The surface this binder covered on the putative bacterial pre-16S rRNA nuclease ran from a hydrophobic loop and its neighboring strand across to helices rich in charged side chains.

Target sequence: MQRILALDFGEKRIGVAVSDPLNIIAQSVGTIERKGIKNDLKKIQDLAQEYNACRLVVGLPLNMDGTEGKSANLVIAFVNEIKKEIQIEVEMIDERLTTAQGERILLEADVSRKKRRKNLDKIAAQLILQNYLDLHVQKDRT

Starting binder, an 82-residue miniprotein: EREYVIVEIRGKRYKLYATRRFRRGGVDFVAYKYEDDDMAIVANVYEHDGEYFVIAQKYYDSDDPDKFYVDPKDVELLEVKR

The predicted pose of the binder on its target:
Amino acid sequence: MQRILALDFGEKRIGVAVSDPLNIIAQSVGTIERKGIKNDLKKIQDLAQEYNACRLVVGLPLNMDGTEGKSANLVIAFVNEIKKEIQIEVEMIDERLTTAQGERILLEADVSRKKRRKNLDKIAAQLILQNYLDLHVQKDRT
Amino acid sequence: EREYVIVEIRGKRYKLYATRRFRRGGVDFVAYKYEDDDMAIVANVYEHDGEYFVIAQKYYDSDDPDKFYVDPKDVELLEVKR
């Protein structure tokens, strides 16, 4: 089964997560240091090929009222560039509620409170991907 | 008789003990954990068609991203004890 790759866009870095071979559990696998559009697209294409990904899931940082702010518009513009340059299906997923889910995932891993705080920022892409997998794997299997 | 796995990550071996069982996406997983003062490693393990799959992740008390991430290609499952 082809894997699913997820991206969490930040100002300096793009967080990266990949699914397991059965597309059930997300895993954080690294970051891309942002160095401009051509560099960033090349790195994304290389990762998609490396993991044999059939789908790219991108976090969409909407304002809390659901509107598209500056960050959301930058992500949408970047996703449009991905679609032009990389042959992969792309979906955007709402990021507004991932912090509470991050705490739950770290608690399920039985990670200490101190370690949870240090790792929460590092699992943002994993949270995006896990939400996608939970919604779509369950739908596909019912 | 505690259930464990031994995994190798970039040449270093870790012994992880079972902490919980769960079912997700129609698949049965066992979660295994190693922990010391500096870090924890969690490995979620399942079997499919006679082959084991391991999803390992590190958690550090550190801001260094190089200590956090585990590439699936760097993980080798050496032993499973049920």
């Amino acid at each position: 089964m082809q894997r699913i790759l997820a991206l969490d866009f930040g100002e300096k870095r793009i967080g990266v997560a990949v699914s397991d071979p059965l597309n059930i559990i997300a895993q954080s696998v690294g970051t891309i240091e942002r160095k401009g559009i051509k560099n960033d697209l090349k790195k994304i294409q290389d990762l998609a090929q490396e993991y044999n990904a059939c789908r790219l899931v991108v976090g969409l940082p909407l304002n809390m009222d659901g509107t598209e702010g500056k960050s959301a518009n930058l992500v949408i513009a970047f996703v449009n560039e991905i679609k032009k340059e990389i042959q992969i299906e792309v979906e955007m997923i709402d990021e507004r509620l991932t912090t509470a889910q991050g705490e739950r995932i770290l608690l399920e891993a039985d990670v200490s409170r101190k370690k949870r705080r240090k790792n929460l920022d590092k699992i943002a892409a994993q949270l995006i991907l896990q939400n996608y997998l939970d919604l779509h794997v369950q739908k596909d299997r019912t | 008789e505690r259930e464990y796995v031994i995994v190798e990550i970039r040449g270093k071996r870790y012994k992880l003990y079972a902490t919980r069982r769960f079912r997700r996406g129609g698949v049965d997983f066992v979660a295994y954990k190693y922990e010391d003062d500096d870090m924890a490693i969690v490995a979620n393990v399942y079997e499919h068609d006679g082959e084991y799959f391991v999803i390992a992740q590190k958690y550090y008390d550190s801001d260094d991203p190089d200590k956090f991430y585990v590439d699936p290609k760097d993980v080798e499952l050496l032993e499973v004890k049920r």

All structures were modeled, and every verdict on binding is a prediction drawn from the modeled interface, not a measurement. Each round was compared with the baseline, the best design up to that point. Substituted residues belong to the binder, and the partners they touch belong to the target.

Round 1 tried A56I/F68L/P72G. A56 made a backbone hydrogen bond to the target's Q27, F68 packed on N119, K122 and I123, and P72 sat against Q27, V29 and Y51. The combination was predicted to diminish binding. I56 kept the backbone bond, L68 shifted to S28, and G72 made no lasting contact. Glycine may have cost the binder's loop both packing and rigidity, though its effect was not isolated.

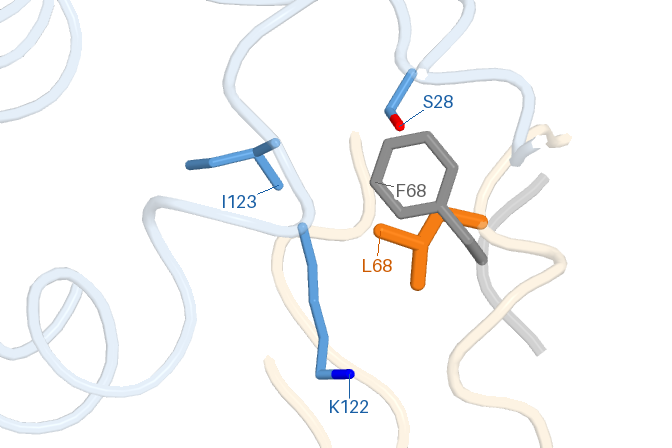
F68L near the target's S28, K122 and I123, with the old side chain gray (overlaid on the new pose), the new one orange and target residues blue. The close-ups each come from a single predicted structure, whose polar contacts are dashed; only those that persist from model to model count as bonds in the text.

Round 2 made E35I/D38E/Q57L. E35 formed a salt bridge with the target's K115, D38 grazed that lysine, and Q57 hydrogen-bonded to Q126. These changes were expected to hurt badly. I35 packed on D110, L57 packed on Q27 and Q126, and E38 remained peripheral. The binder's R20 and K33 also lost hydrogen bonds to the target's backbone. Greasy side chains probably compensated poorly for so much lost polar pairing.

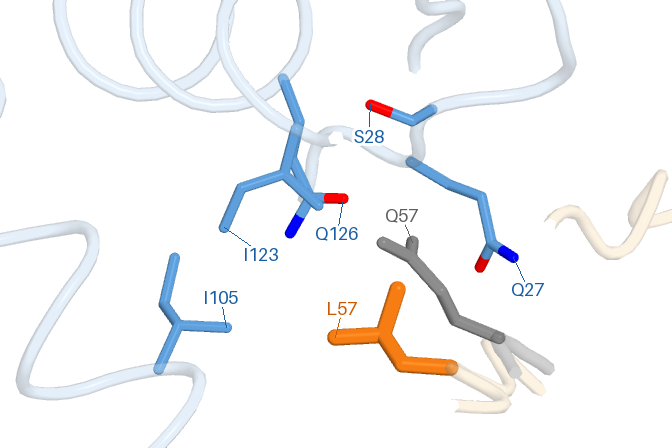
Q57L with the target's Q27, I123 and Q126.

In round 3, R24T/P72R replaced an arginine that packed on the target's I24 and Q130 and paired with D134, along with the proline beside Y51. Binding was predicted to diminish sharply, and the model could not place the binder reliably. Threonine lacks arginine's reach and charge, while arginine is bulky for the proline's site, so either could have been responsible.

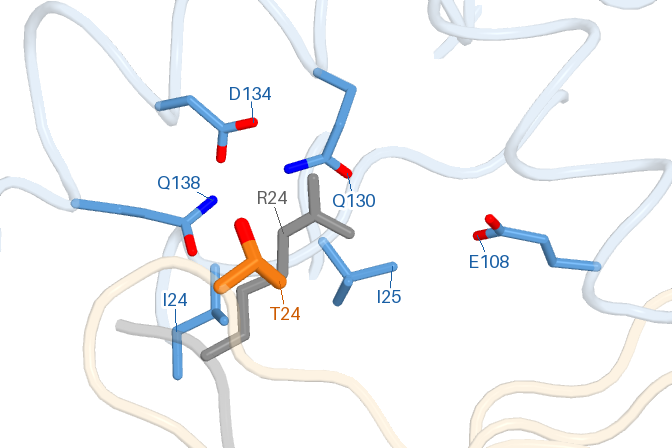
R24T with the target's I24, Q130 and D134.

Round 4 paired V42A/P72S. V42 rested on the target's A109, and P72 on Q27, V29 and Y51. The pair was expected to reduce affinity greatly. A42 hardly reached A109, and S72 only brushed R3 and Q27, suggesting that the smaller side chains left both patches underpacked.

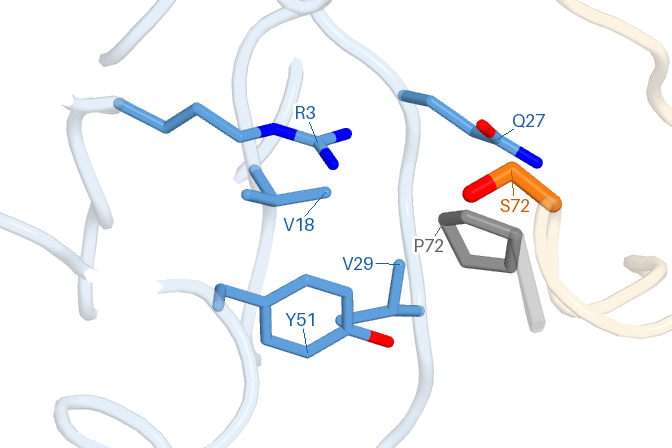
P72S with the target's Q27, V29 and Y51.

Round 5 brought two loop substitutions, P65D/D71T. P65 had no stable partner, while D71 lay near the like charge of the target's E50. Together they were predicted to boost binding, and both entered the baseline. D65 formed salt bridges with the target's R13 and K122, and T71 packed on V29. Relief of the repulsion, the new charge pairing, or both could explain the gain.

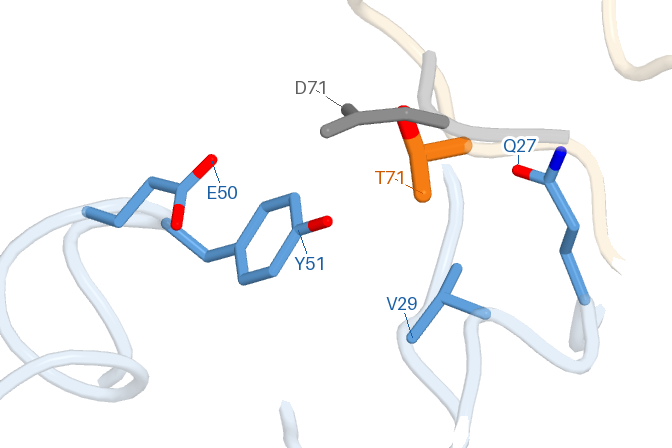
D71T with the target's V29 and E50.

Round 6 tested F22V/Y59E. F22 had no persistent contact in this baseline, whereas Y59 packed on the target's L106, A109, V111 and N119. The expected result was a large reduction in affinity, with no trustworthy pose. Putting a carboxylate into that largely hydrophobic patch was the likelier problem, although F22V may have contributed.

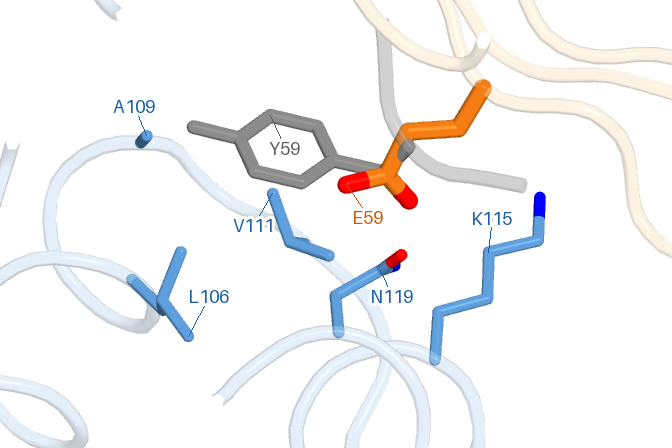
Y59E with the target's L106, A109, V111 and N119.

Round 7 combined D63Q/F68Q/P72V. D63 paired with the target's K118, F68 packed on N119 and K122, and P72 now touched V18 and Y51. The set was predicted to diminish binding severely. No dependable complex emerged, so contacts could not explain it, but the proline's loss was shared with earlier setbacks.

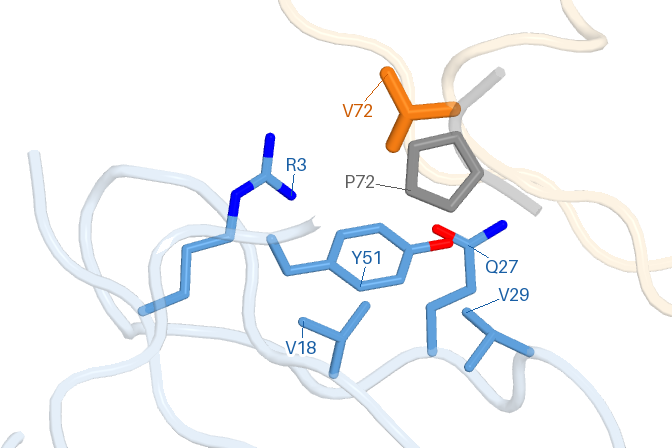
P72V with the target's V18, Q27 and Y51.

Round 8 introduced N44L/A56V/D63W. N44 lay against the target's I25, A56 made its backbone bond to Q27, and D63 held the K118 salt bridge. This trio was expected to enhance affinity and was carried forward. L44 packed on both I25 and A109, V56 kept the backbone bond, and W63 just grazed K122. The binder's T19 and R20 also picked up the target's D110. Leucine plausibly suited its nonpolar neighbors better than asparagine had, though the credit belongs to the set.

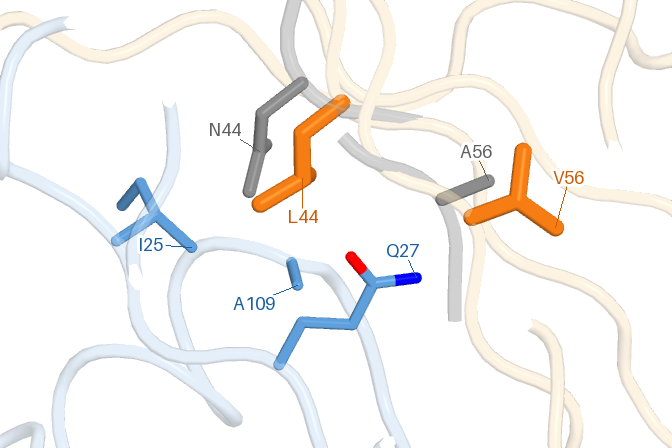
N44L and A56V with the target's I25, Q27 and A109.

In round 9, L44I/K73L changed the leucine on the target's I25 and A109 and a lysine that paired with E50. The substitutions were expected to hurt. I44 made no sustained contact, and L73 lay against E50 with no charge to offer. Isoleucine branches closer to the backbone and may have lacked the right shape, while the lost salt bridge could also have mattered.

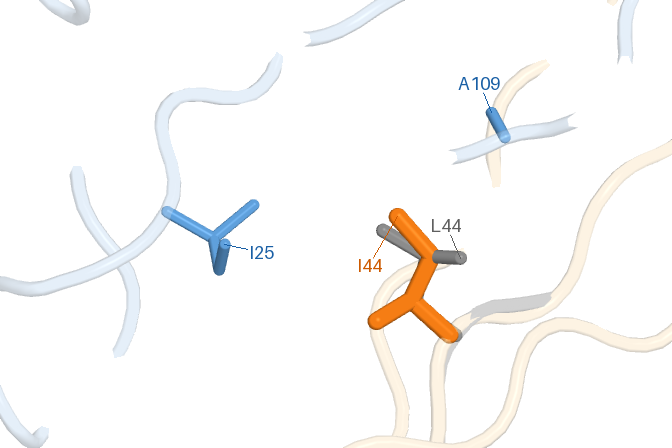
L44I with the target's I25 and A109.

Round 10 made R24K/K33L/L44E. R24 packed on the target's I24 and I105 and paired with E108 and D134, despite lying near R104. K33 bound D110 through both charge and a backbone hydrogen bond, and L44 covered I25 and A109. Predicted binding diminished. K24 retained D134 but not E108, L33 scarcely met D110, and E44 scarcely met I25. Weaker pairing with the target's acids and a charge beside its hydrophobic loop were both plausible causes.

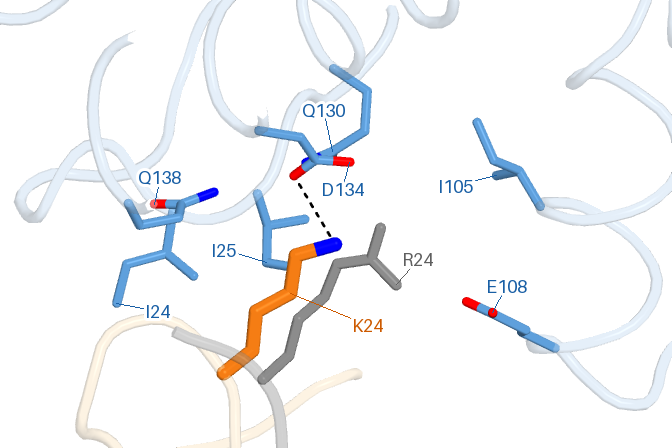
R24K with the target's I24, E108 and D134.

Round 11 tried R20S/G25A/D65N. R20 packed on the target's E108 and paired with D110, G25 skimmed I24 and R141, and D65 paired with R13 and K122. Expected affinity was essentially unchanged, so the baseline stayed. S20 hydrogen-bonded to the backbone of E108, A25 packed on I24, and N65 barely reached K122. Either those salt bridges were worth little or the new contacts offset their loss.

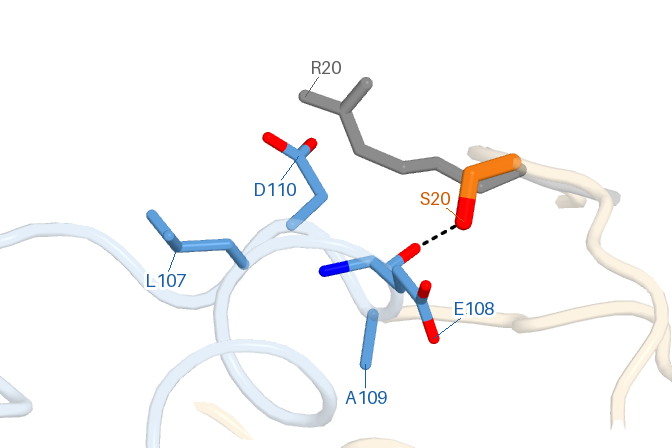
R20S with the target's E108 and D110.

Round 12 combined D61Y/P72V. D61 formed salt bridges with the target's K115 and K118, and P72 packed on V18 and Y51. The pair was expected to hurt a great deal, and the binder's placement became uncertain. Losing an acid beside the lysines and losing the proline were both suspects.

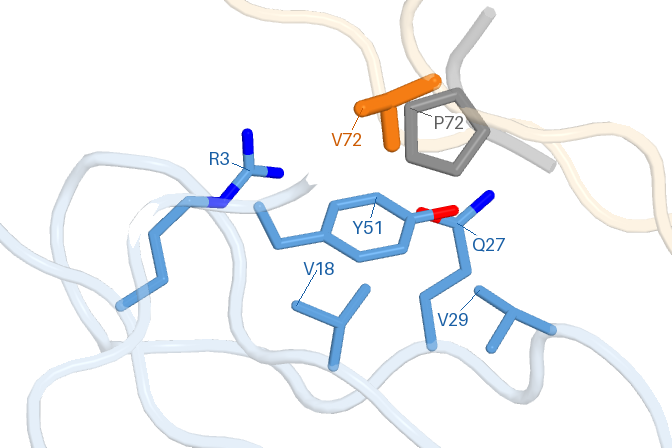
P72V with the target's V18, V29 and Y51.

Round 13 tested F29Q/A40M/V56I. F29 covered the target's I24 and I25, A40 touched K115, and V56 made the backbone bond to Q27. This was predicted to diminish binding. Q29 kept only I25, M40 added V111, and I56 preserved the bond. Trading an aromatic ring for an amide over the isoleucines may have outweighed methionine's extra reach.

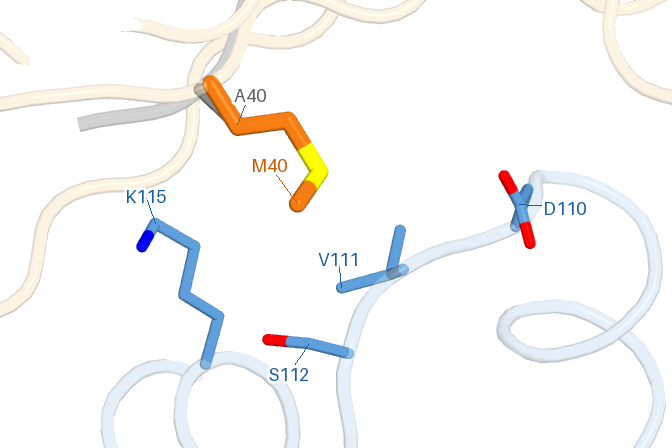
A40M with the target's V111 and K115.

Round 14 made I55F/F68Y. I55 packed on the target's D20 and Q27, and F68 on N119, K122 and I123. The two were expected to reduce affinity. F55 touched D20, P21 and I25 but left Q27, while Y68 lost N119. A ring at position 55 may have fitted less well beside the target's strand, though the contacts did not settle it.

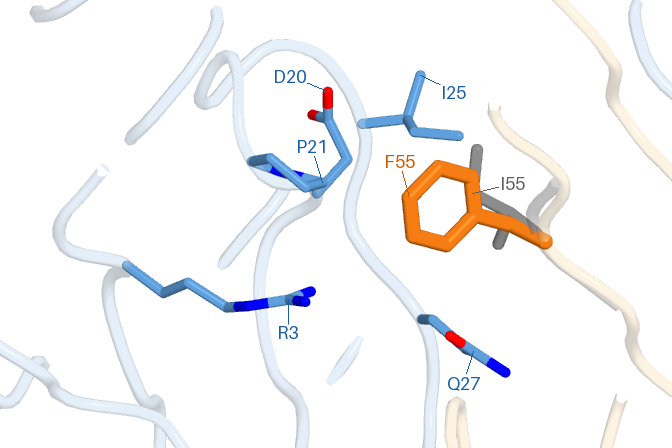
I55F with the target's D20, P21, I25 and Q27.

In round 15, I55V/D61E altered the isoleucine on the target's D20 and Q27 and the aspartate paired with K115 and K118. The changes were predicted to leave binding about the same and were not kept. V55 packed on I25 and Q27, and E61 paired with K114 and K115. Conservative swaps seemed to be tolerated here, with the lysine cluster accepting either acid.

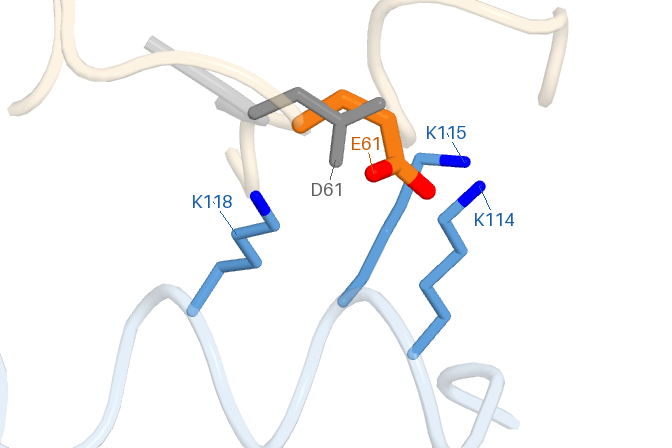
D61E with the target's K114, K115 and K118.

Round 16 tried S62D/F68D. S62 had no regular partner in this baseline, while F68 packed on the target's N119, K122 and I123. The pair was expected to help and became the baseline. Neither aspartate made a stable contact, and packing elsewhere was both gained and lost, so the contacts offered no clear explanation. Extra negative charge near the target's lysine-rich helix may have been favorable at longer range.

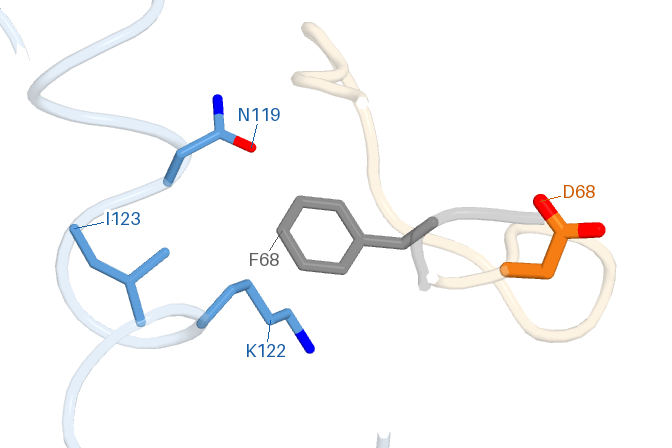
F68D with the target's N119, K122 and I123.

The best design carried N44L/A56V/S62D/D63W/P65D/F68D/D71T. It had a confidently modeled interface and was predicted to bind far better than the starting binder.

Its sequence: EREYVIVEIRGKRYKLYATRRFRRGGVDFVAYKYEDDDMAIVALVYEHDGEYFVIVQKYYDDWDDDKDYVTPKDVELLEVKR

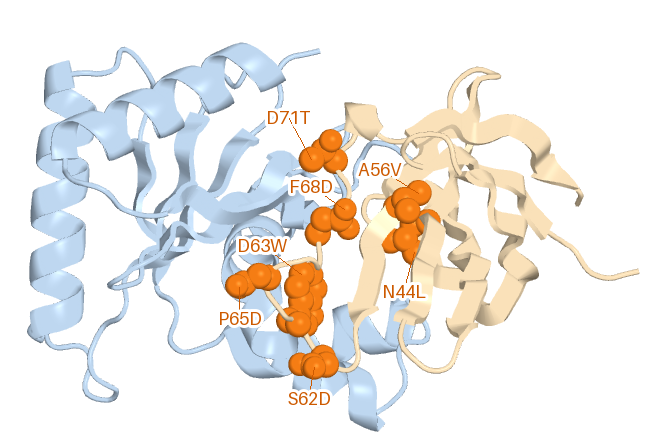
The whole final complex, with the target pale blue, the binder pale orange and side chains that differ from the start as orange spheres.

Since substitutions always came in groups, the lessons for individual positions are inferences. The predictions favor nonpolar cover for the target's I24 and I25, supplied by binder F29 and L44, and for its L106, A109 and V111, supplied by V42 and Y59. Along the target's Q27, they favor backbone hydrogen bonds from binder positions 56 and 70, with a branched aliphatic residue at 55. They also favor proline at 72 against the target's Y51, as every design that replaced it fared worse.

Around that packing, the predictions favor complementary charge: binder R24 for the target's E108 and D134, K33 for D110, K73 for E50, and acids at 35 and 61 for the lysines around K115. The binder's loop from 62 to 68 accepted added acids, and a neutral threonine at 71 suited the site next to the target's E50. What they argue against is an acid facing E50, polar or charged side chains on the hydrophobic patches, and greasy replacements for well-placed salt bridges.